# Mutants of a minibinder designed against aspartate 1-decarboxylase

The target was bacterial aspartate 1-decarboxylase.

Target sequence: MLREMLGGKIHSATLTETRLDYEGSCAVDRDLLDAAGIAVYERVHIYNINNGNRLDTYAIPAKRGSGKIGLNGAAARLGQAGDKVIIASYVQISDEELPKHRCKVVLVDGRNRVTKLISHKSERPK

Starting binder sequence: GLPDEFEVDIEEFMEAAERGDRESLVRIVELLAEVDLDGIAEGAEERAEDPELDPDDREFHRRLARAIRLALRFARQ

The two are predicted to dock like this:
Amino acid sequence: MLREMLGGKIHSATLTETRLDYEGSCAVDRDLLDAAGIAVYERVHIYNINNGNRLDTYAIPAKRGSGKIGLNGAAARLGQAGDKVIIASYVQISDEELPKHRCKVVLVDGRNRVTKLISHKSERPK
Amino acid sequence: GLPDEFEVDIEEFMEAAERGDRESLVRIVELLAEVDLDGIAEGAEERAEDPELDPDDREFHRRLARAIRLALRFARQ
Repeated sequence: MLREMLGGKIHSATLTETRLDYEGSCAVDRDLLDAAGIAVYERVHIYNINNGNRLDTYAIPAKRGSGKIGLNGAAARLGQAGDKVIIASYVQISDEELPKHRCKVVLVDGRNRVTKLISHKSERPK
Repeated sequence: GLPDEFEVDIEEFMEAAERGDRESLVRIVELLAEVDLDGIAEGAEERAEDPELDPDDREFHRRLARAIRLALRFARQ
């Protein structure tokens, strides 16, 4: 049986830009992607804390250390610069893999610099 | 192996490096084994010298790069 489990999450990051005339994607500072264990082109879910919008798209890298987080294409309609977002990636994990699965949570400051890295081992309830 | 749950606070990490706390730095590298620390340090070194950033941002990146470089040096011997 496959379970959809949190892989990585960037919590309460600030959108820095939106670009309506681009191919749909979410640009994320590569340092944040690395910290959360999110690959380039991996599917990400974005939850906008300010307005409640939710969408999914794929991650593309922004310059390391830039703090850039951008919504491109149709996604740009779902937020504005200054909004707080959660960026999460989910992975499908088998029952055999589950005891070894870990998720990663990245906390950031107002400039989207990493302040804390958290890792939790997943475990199926008895 | 890794503990079931851990966290790394970045300010504490940078402060440990500034104190030369080898034991803490080696432990942090072990906890972050799957993170591309070399890539993060390289990017931070570039931003530490970026004149378009304000001084506080440049200093943050300088501290981070130094912490990672020192930690990797200790972890590699």

All structures and binding effects described here were computed and would need confirmation by experiment.

(1) Of the starting design, which served as the first template, and the P3T/D4T/I10E mutant, the template was predicted to bind far better. In the template, the backbones of binder Pro3 and Asp4 hydrogen-bonded to target Arg102, and Asp4 also met target Lys121. Binder Ile10 rested against target Val114 and Thr115, sharing a backbone hydrogen bond with the latter. A carboxylate may have suited that site poorly, but the mutant could not be placed reliably and no swap could be singled out.

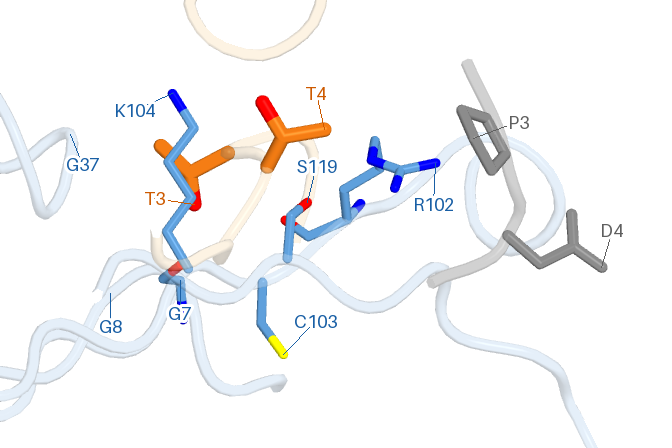
P3T and D4T laid onto the template's pose near target Arg102, Cys103 and Lys104, with old side chains in gray, new ones in orange and target residues in blue. Throughout, dashed lines are the polar contacts of just the one model drawn; only those that persist from model to model count as bonds in the text.

(2) Binding was modelled for F6W/V8H, which hurt it severely. Both positions, in the binder's strand, kept their backbone hydrogen bonds, to target Ser119 and Leu117 respectively. Binder Phe6 had lain against target Arg102 and Ser119, whereas tryptophan lay against Leu117 and Ser119. With the strand pairing intact, the cost probably arose from the side chains, perhaps from a polar histidine replacing the strand-favoring valine.

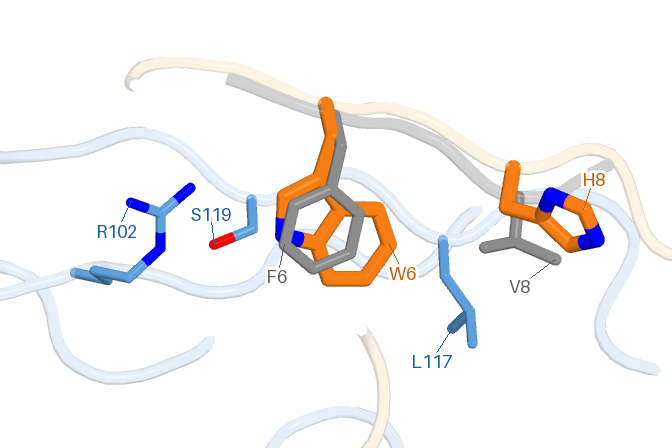
F6W and V8H beside target Arg102, Leu117 and Ser119.

(3) With L32R/R47L introduced, predicted affinity fell. Position 32, in the binder's second helix, still touched target Leu117, but now set a charge beside that hydrophobic side chain. In the third helix, binder Leu47 retained contact with target Gly65 but lost the arginine's hydrogen bond to that backbone and its contact with target Ser66. Either change could have contributed.

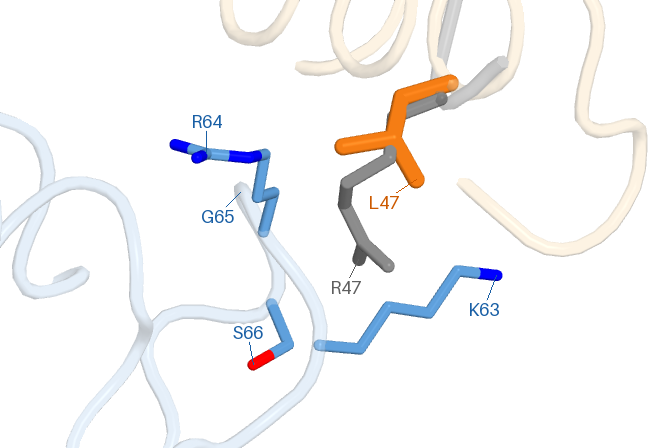
R47L beside the target loop from Lys63 to Ser66.

(4) In the E5L/E7D/F60L mutant, the modelled interaction was weakened. Binder Glu7 had formed a salt bridge with target Lys116 and touched Ile118, while the shorter aspartate found no lasting partner. The binder also sat differently, with its residue 5 moving from target His120 to Tyr41 and its residue 60 from target Arg113 to Val40. This suggested that the swaps together undermined the original binding mode.

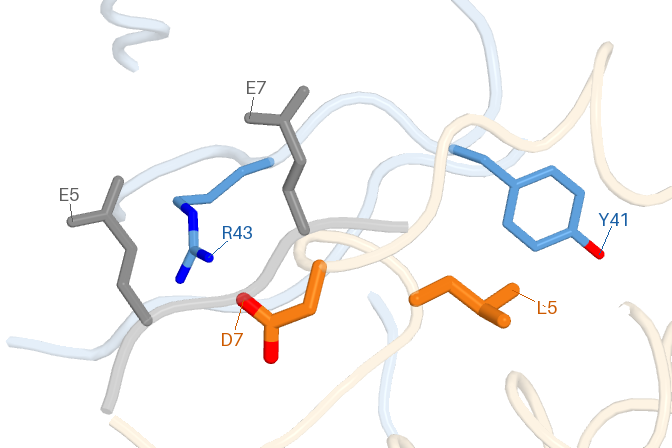
E5L and E7D near target Tyr41 and Arg43, with the template laid onto the mutant's pose.

(5) The affinity prediction for E5T/E34D was an improvement over the template. Binder Glu5 had simply rested against target His120, whereas threonine hydrogen-bonded to it. In a binder loop, Asp34 preserved the glutamate's salt bridge with target Lys104. The new hydrogen bond and threonine's preference for strands offered a plausible explanation, although the swaps were not separated. This mutant became the template.

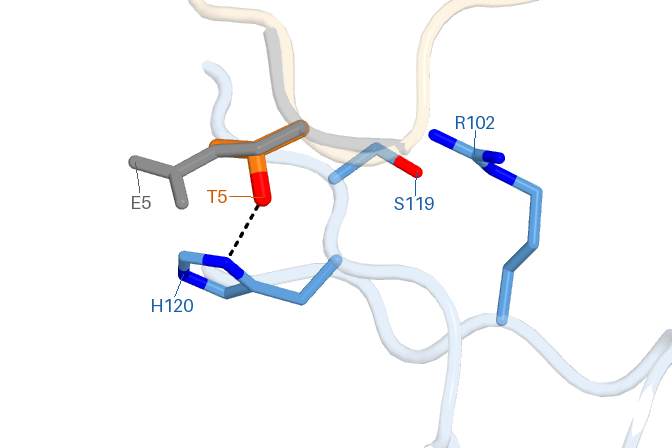
E5T beside target Arg102, Ser119 and His120.

(6) Between the template and F6L/H61Y, the better predicted binder was the template, by a wide margin. Binder Leu6 kept its contact with target Arg102 and its backbone bond to Ser119 but no longer packed against the serine, and binder Asp4 lost its packing against target Lys121. Binder Tyr61 added a hydrogen bond to the target Gly65 backbone and a contact with Arg113. These additions apparently did not offset a looser fit along the strand.

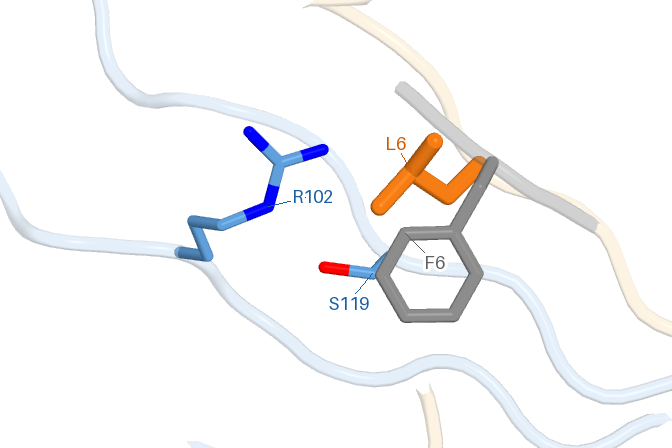
F6L beside target Arg102 and Ser119.

(7) Binding was computed for L32A/R47A, which impaired it. Binder Ala32 no longer reached target Leu117, and Ala47 gave up target Gly65 and Ser66, only grazing Arg64. The salt bridge from binder Asp36 to target Arg64 and the contact of binder Ile40 with target Asp31 also disappeared. New salt bridges from binder Asp50 and Glu52 to target Lys63 seemed insufficient compensation.

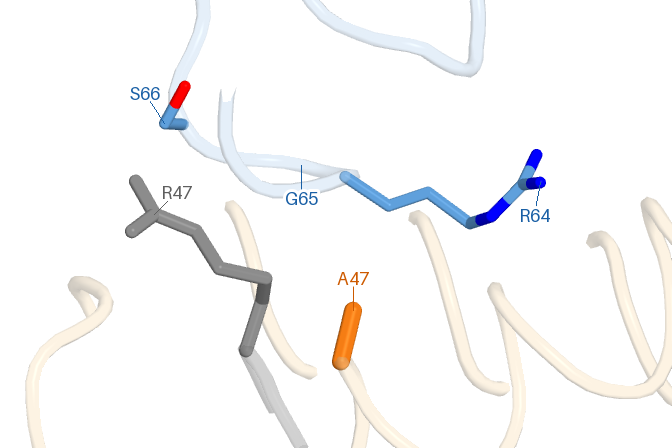
R47A beside target Arg64, Gly65 and Ser66.

(8) With E7P/D9R in place, computed affinity dropped sharply. Binder Glu7 had engaged target Lys116 and Ile118, and binder Asp9 had brushed Thr115 and Lys116. Neither replacement held a contact, and the binder adopted another pose. Proline probably distorted the strand, while arginine brought positive charge to a segment that had faced a lysine.

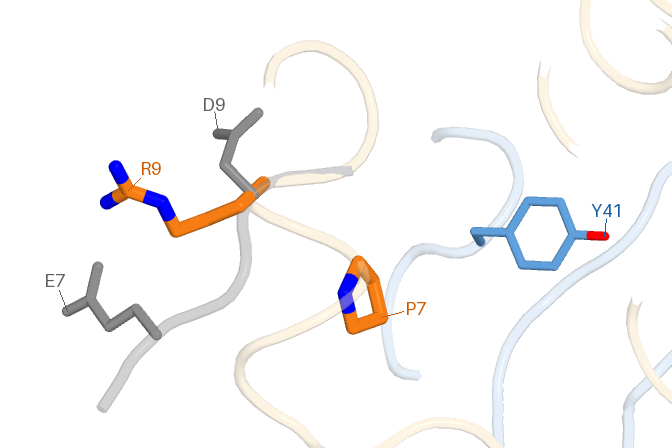
E7P and D9R near target Tyr41, with the template laid onto the mutant's pose.

(9) In the D9N/F60Q mutant, the predicted interaction was essentially preserved. Binder Asn9, like the aspartate, only skimmed target Thr115 and Lys116. In the fourth helix, binder Gln60 lost the phenylalanine's contact with target Arg113. Neither that contact nor the charge at position 9 appeared essential, and the template was retained.

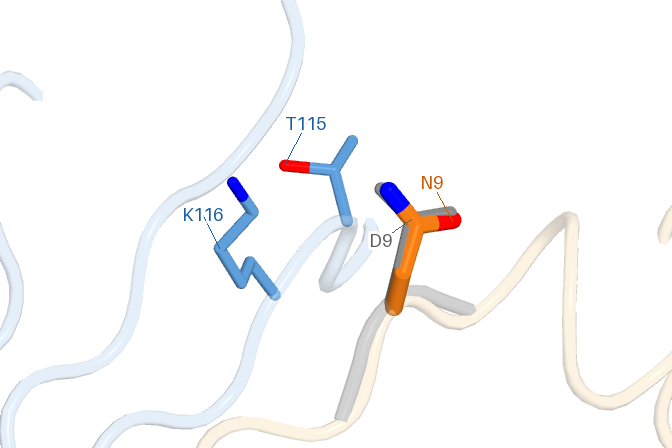
D9N beside target Thr115 and Lys116.

(10) The affinity estimate for F6M/I10P/E46T showed a steep decline from the template. No dependable arrangement of the complex emerged. Proline lacks an amide hydrogen and may have broken the backbone bond between binder residue 10 and target Thr115. The ring of binder Phe6 was removed at the same time, as was Glu46, which had only marginal contact with target Lys63.

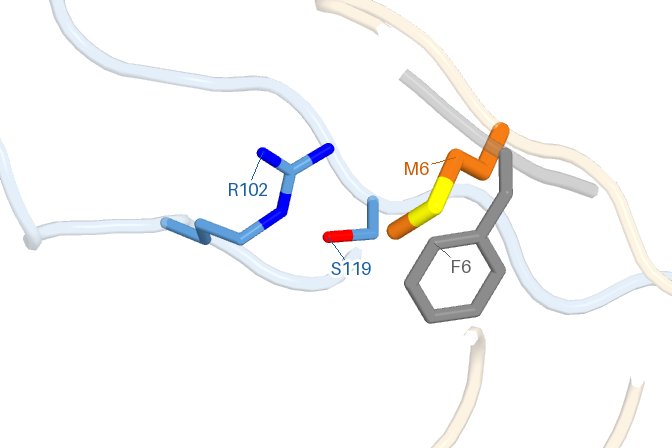
F6M with target Arg102 and Ser119.

(11) Of the template and V8L/D56P, the template was expected to bind much more strongly. Binder Leu8 kept its backbone bond to target Leu117 and added packing there, while Pro56 kept only a faint contact with target Arg113. Binder Phe6 lost target Arg102, and binder Arg47 shifted its hydrogen bond from target Gly65 to Arg64 and paired with Asp31. Crowding by leucine or proline's effect on the fourth helix might have driven this rearrangement.

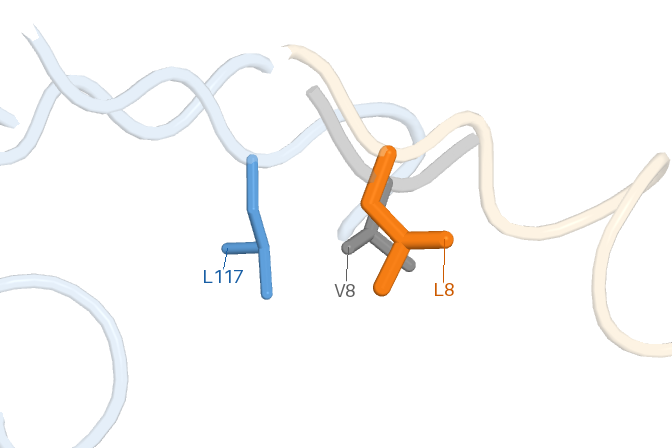
V8L beside target Leu117.

(12) Binding was modelled for P3M/L32Y, which greatly reduced it. Binder Met3 kept the backbone bond to target Arg102, and Tyr32 still met target Leu117. Elsewhere, binder Glu7, Arg47 and His61 lost packing against target Lys116, Ser66 and Gly65, respectively, while binder Ile10 gained target Leu117 and binder Val35 gained target Asp34. The bulkier tyrosine may have changed how the binder was seated.

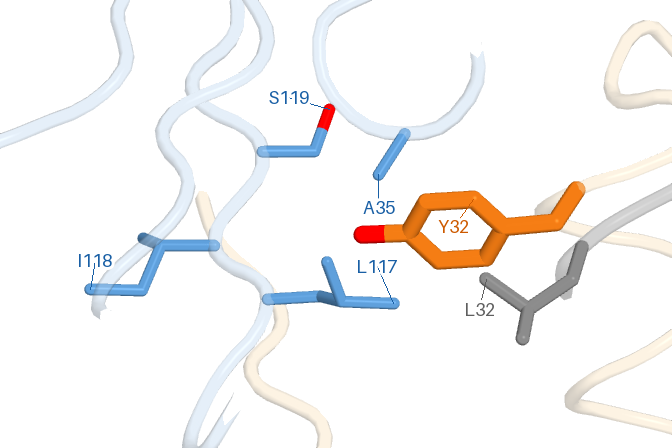
L32Y near target Ala35, Leu117, Ile118 and Ser119.

(13) With A17G/I28V/F60W introduced, predicted affinity rose. Binder positions 17 and 28, in the first and second helices, had no persistent target contact before or after. Binder Trp60 lay against target Arg113 as phenylalanine had, and its larger, electron-rich ring may have suited the arginine better, although indirect effects of the other swaps remained possible. All three were carried into the template.

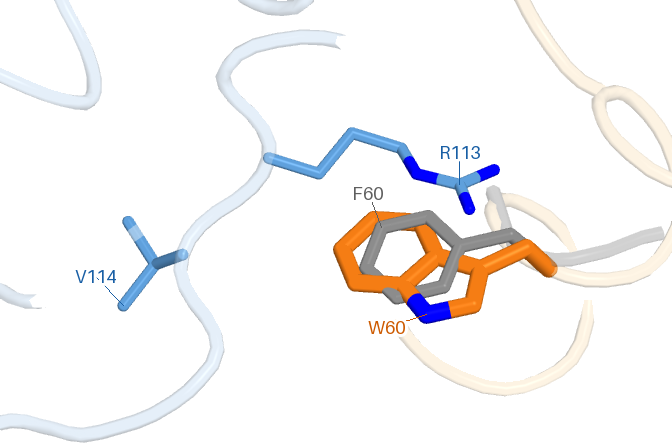
F60W beside target Arg113 and Val114.

(14) In the F6Q/E7N/I40H mutant, the computed interaction was greatly weakened. Binder Gln6 retained only its backbone bond to target Ser119, and Asn7 touched target Ile118 but lost the salt bridge to Lys116. Binder Asp4 also stopped packing against target Lys121. A new hydrogen bond from binder His40 to target Asp31 was apparently outweighed by these losses.

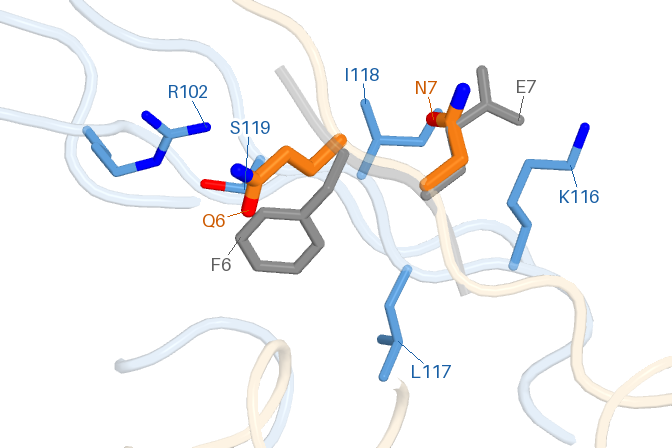
F6Q and E7N beside target Arg102, Lys116, Ile118 and Ser119.

(15) The affinity prediction for L2Y/F6W/E46D showed little departure from the template, which was kept. Binder Tyr2 made less contact with target Arg102 than leucine had, and Trp6 held target Ser119 but not Arg102. Salt bridges from binder Glu46 to target Lys63 and from binder Asp34 to target Lys104 were lost. The contacts did not explain this tolerance, but the result cast suspicion on V8H in mutant 2.

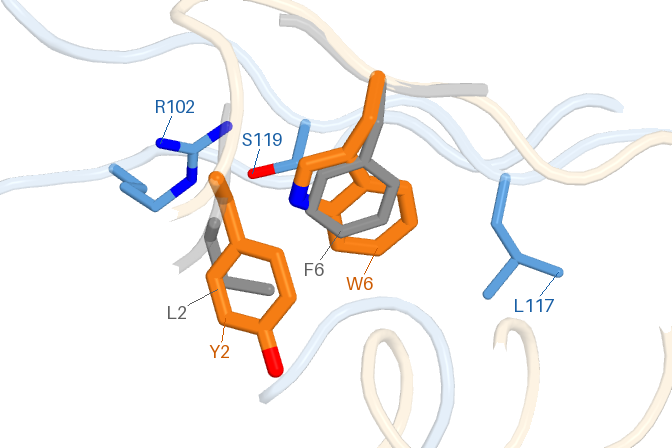
F6W and L2Y near target Arg102, Leu117 and Ser119.

(16) Between the template and T5D/W60Y/H61Y, the better predicted binder was the template. Binder Asp5 still hydrogen-bonded to target His120 but lost threonine's packing against it. Binder Tyr60 and Tyr61 both touched target Arg113 and bonded to the backbones of target Val114 and Gly65, respectively, while binder Asp4 gained a salt bridge to target Lys121. The added contacts left the decline unexplained, though aspartate's poor strand propensity may have mattered.

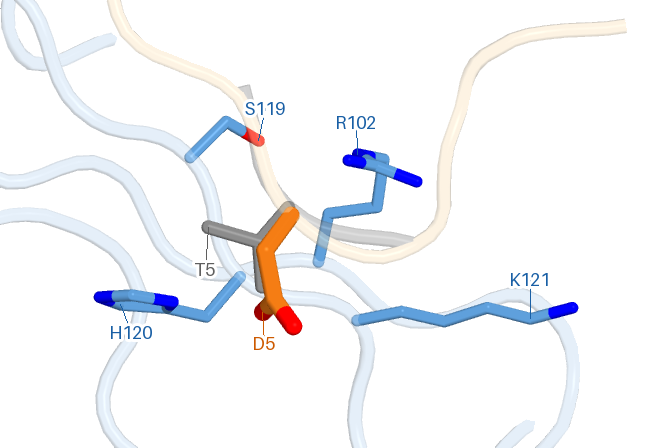
T5D near target Ser119, His120 and Lys121.

(17) Binding was computed for I10A/I40L, which hurt it. Binder Ala10 kept its backbone bond and contact with target Thr115 but no longer reached Val114. Binder Leu40 met target Asp31 as isoleucine had, and binder Arg47 came near the like-charged target Lys63. Lost hydrophobic contact at position 10 was a plausible cause.

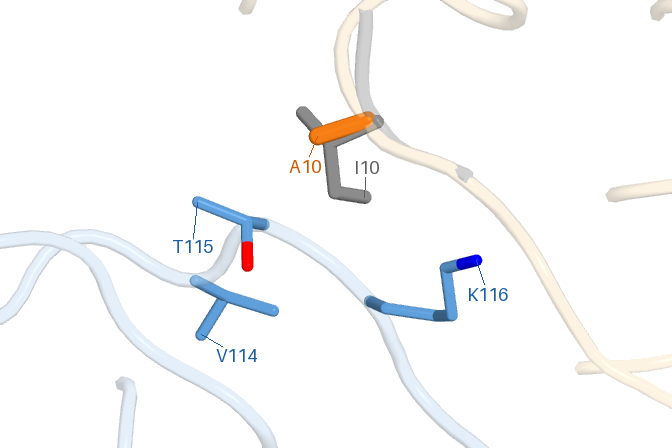
I10A beside target Val114, Thr115 and Lys116.

(18) With L53V/D56E introduced, modelled affinity increased. Binder loop residue 53 made no lasting target contact in either form. Binder Asp56 had also lacked a stable partner, but glutamate formed salt bridges with target Arg111 and Arg113, and binder His61 gained contact with Arg113. The extra methylene probably brought the carboxylate within reach of the arginines. Both swaps entered the template.

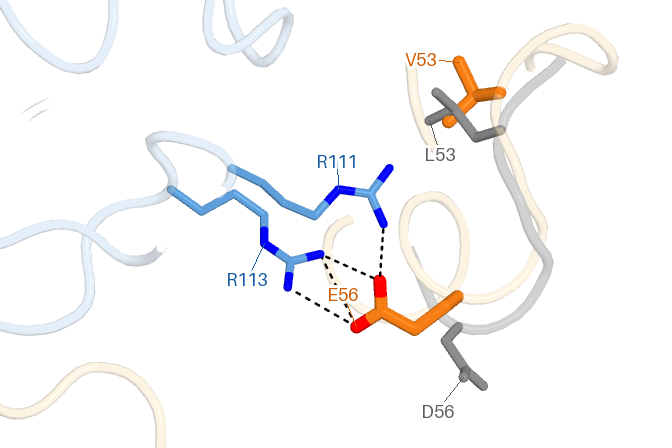
D56E and L53V near target Arg111 and Arg113.

(19) In the I40R/W60Y mutant, the predicted interaction was weakened. Binder Ile40 had rested against target Asp31, whereas arginine only grazed target Asp31, Asp34 and Ala35 and formed no salt bridge. Binder Asp36 lost its pairing with target Arg64, along with its unfavorable proximity to target Asp34. Binder Tyr60 kept target Arg113 and bonded to the Val114 backbone, but binder His61 lost Arg113. Either swap could have been responsible.

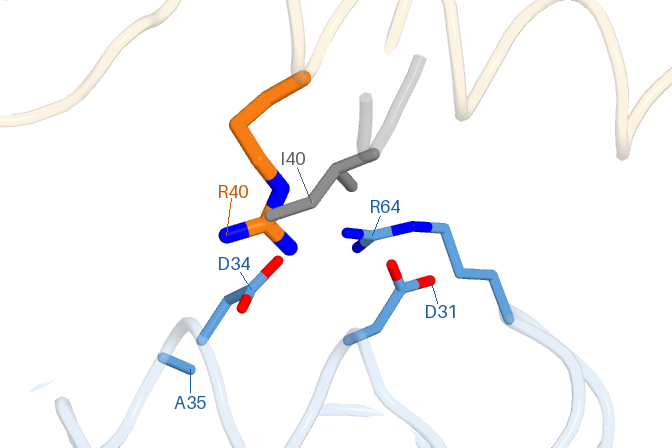
I40R near target Asp31, Asp34, Ala35 and Arg64.

The best design overall was mutant 18, which carried E5T/A17G/I28V/E34D/L53V/D56E/F60W and was predicted to bind far better than the starting design, with a confidently modelled interface.

Final binder sequence: GLPDTFEVDIEEFMEAGERGDRESLVRVVELLADVDLDGIAEGAEERAEDPEVDPEDREWHRRLARAIRLALRFARQ

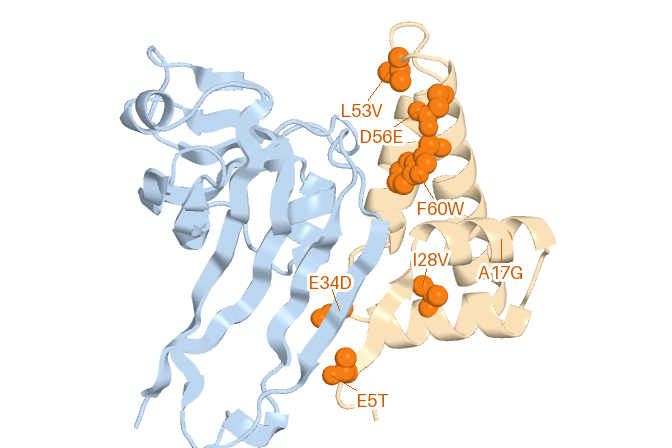
The final complex, with the target in pale blue, the binder in pale orange and side chains that differ from the start as orange spheres.

Because swaps were always combined, preferences at single positions remained inferences. The predictions favored a binder that paired with the target strand from Thr115 to Lys121 through the backbones of its residues 4, 6, 8 and 10. Along this binder segment they favored threonine at 5 for target His120, an aromatic ring at 6 against target Ser119, glutamate at 7 for target Lys116, a compact valine at 8 and isoleucine at 10 against target Val114.

Around the strand, they favored binder Leu32 against target Leu117, Ile40 against target Asp31, and Arg47 and His61 at the target Gly65 backbone. Target Arg111 and Arg113 were best matched by binder acids at 54, 56 and 57, with glutamate at 56 for reach, together with tryptophan at 60.

The predictions disfavored mutants with proline at binder positions 7, 10 or 56, a nonaromatic residue at 6, larger residues at 8 or 32, shortened side chains at 7, 10, 32 or 47, replacements for Ile40, or tyrosine at 60 or 61. Extra hydrogen bonds and salt bridges brought no predicted benefit when existing packing was lost alongside them.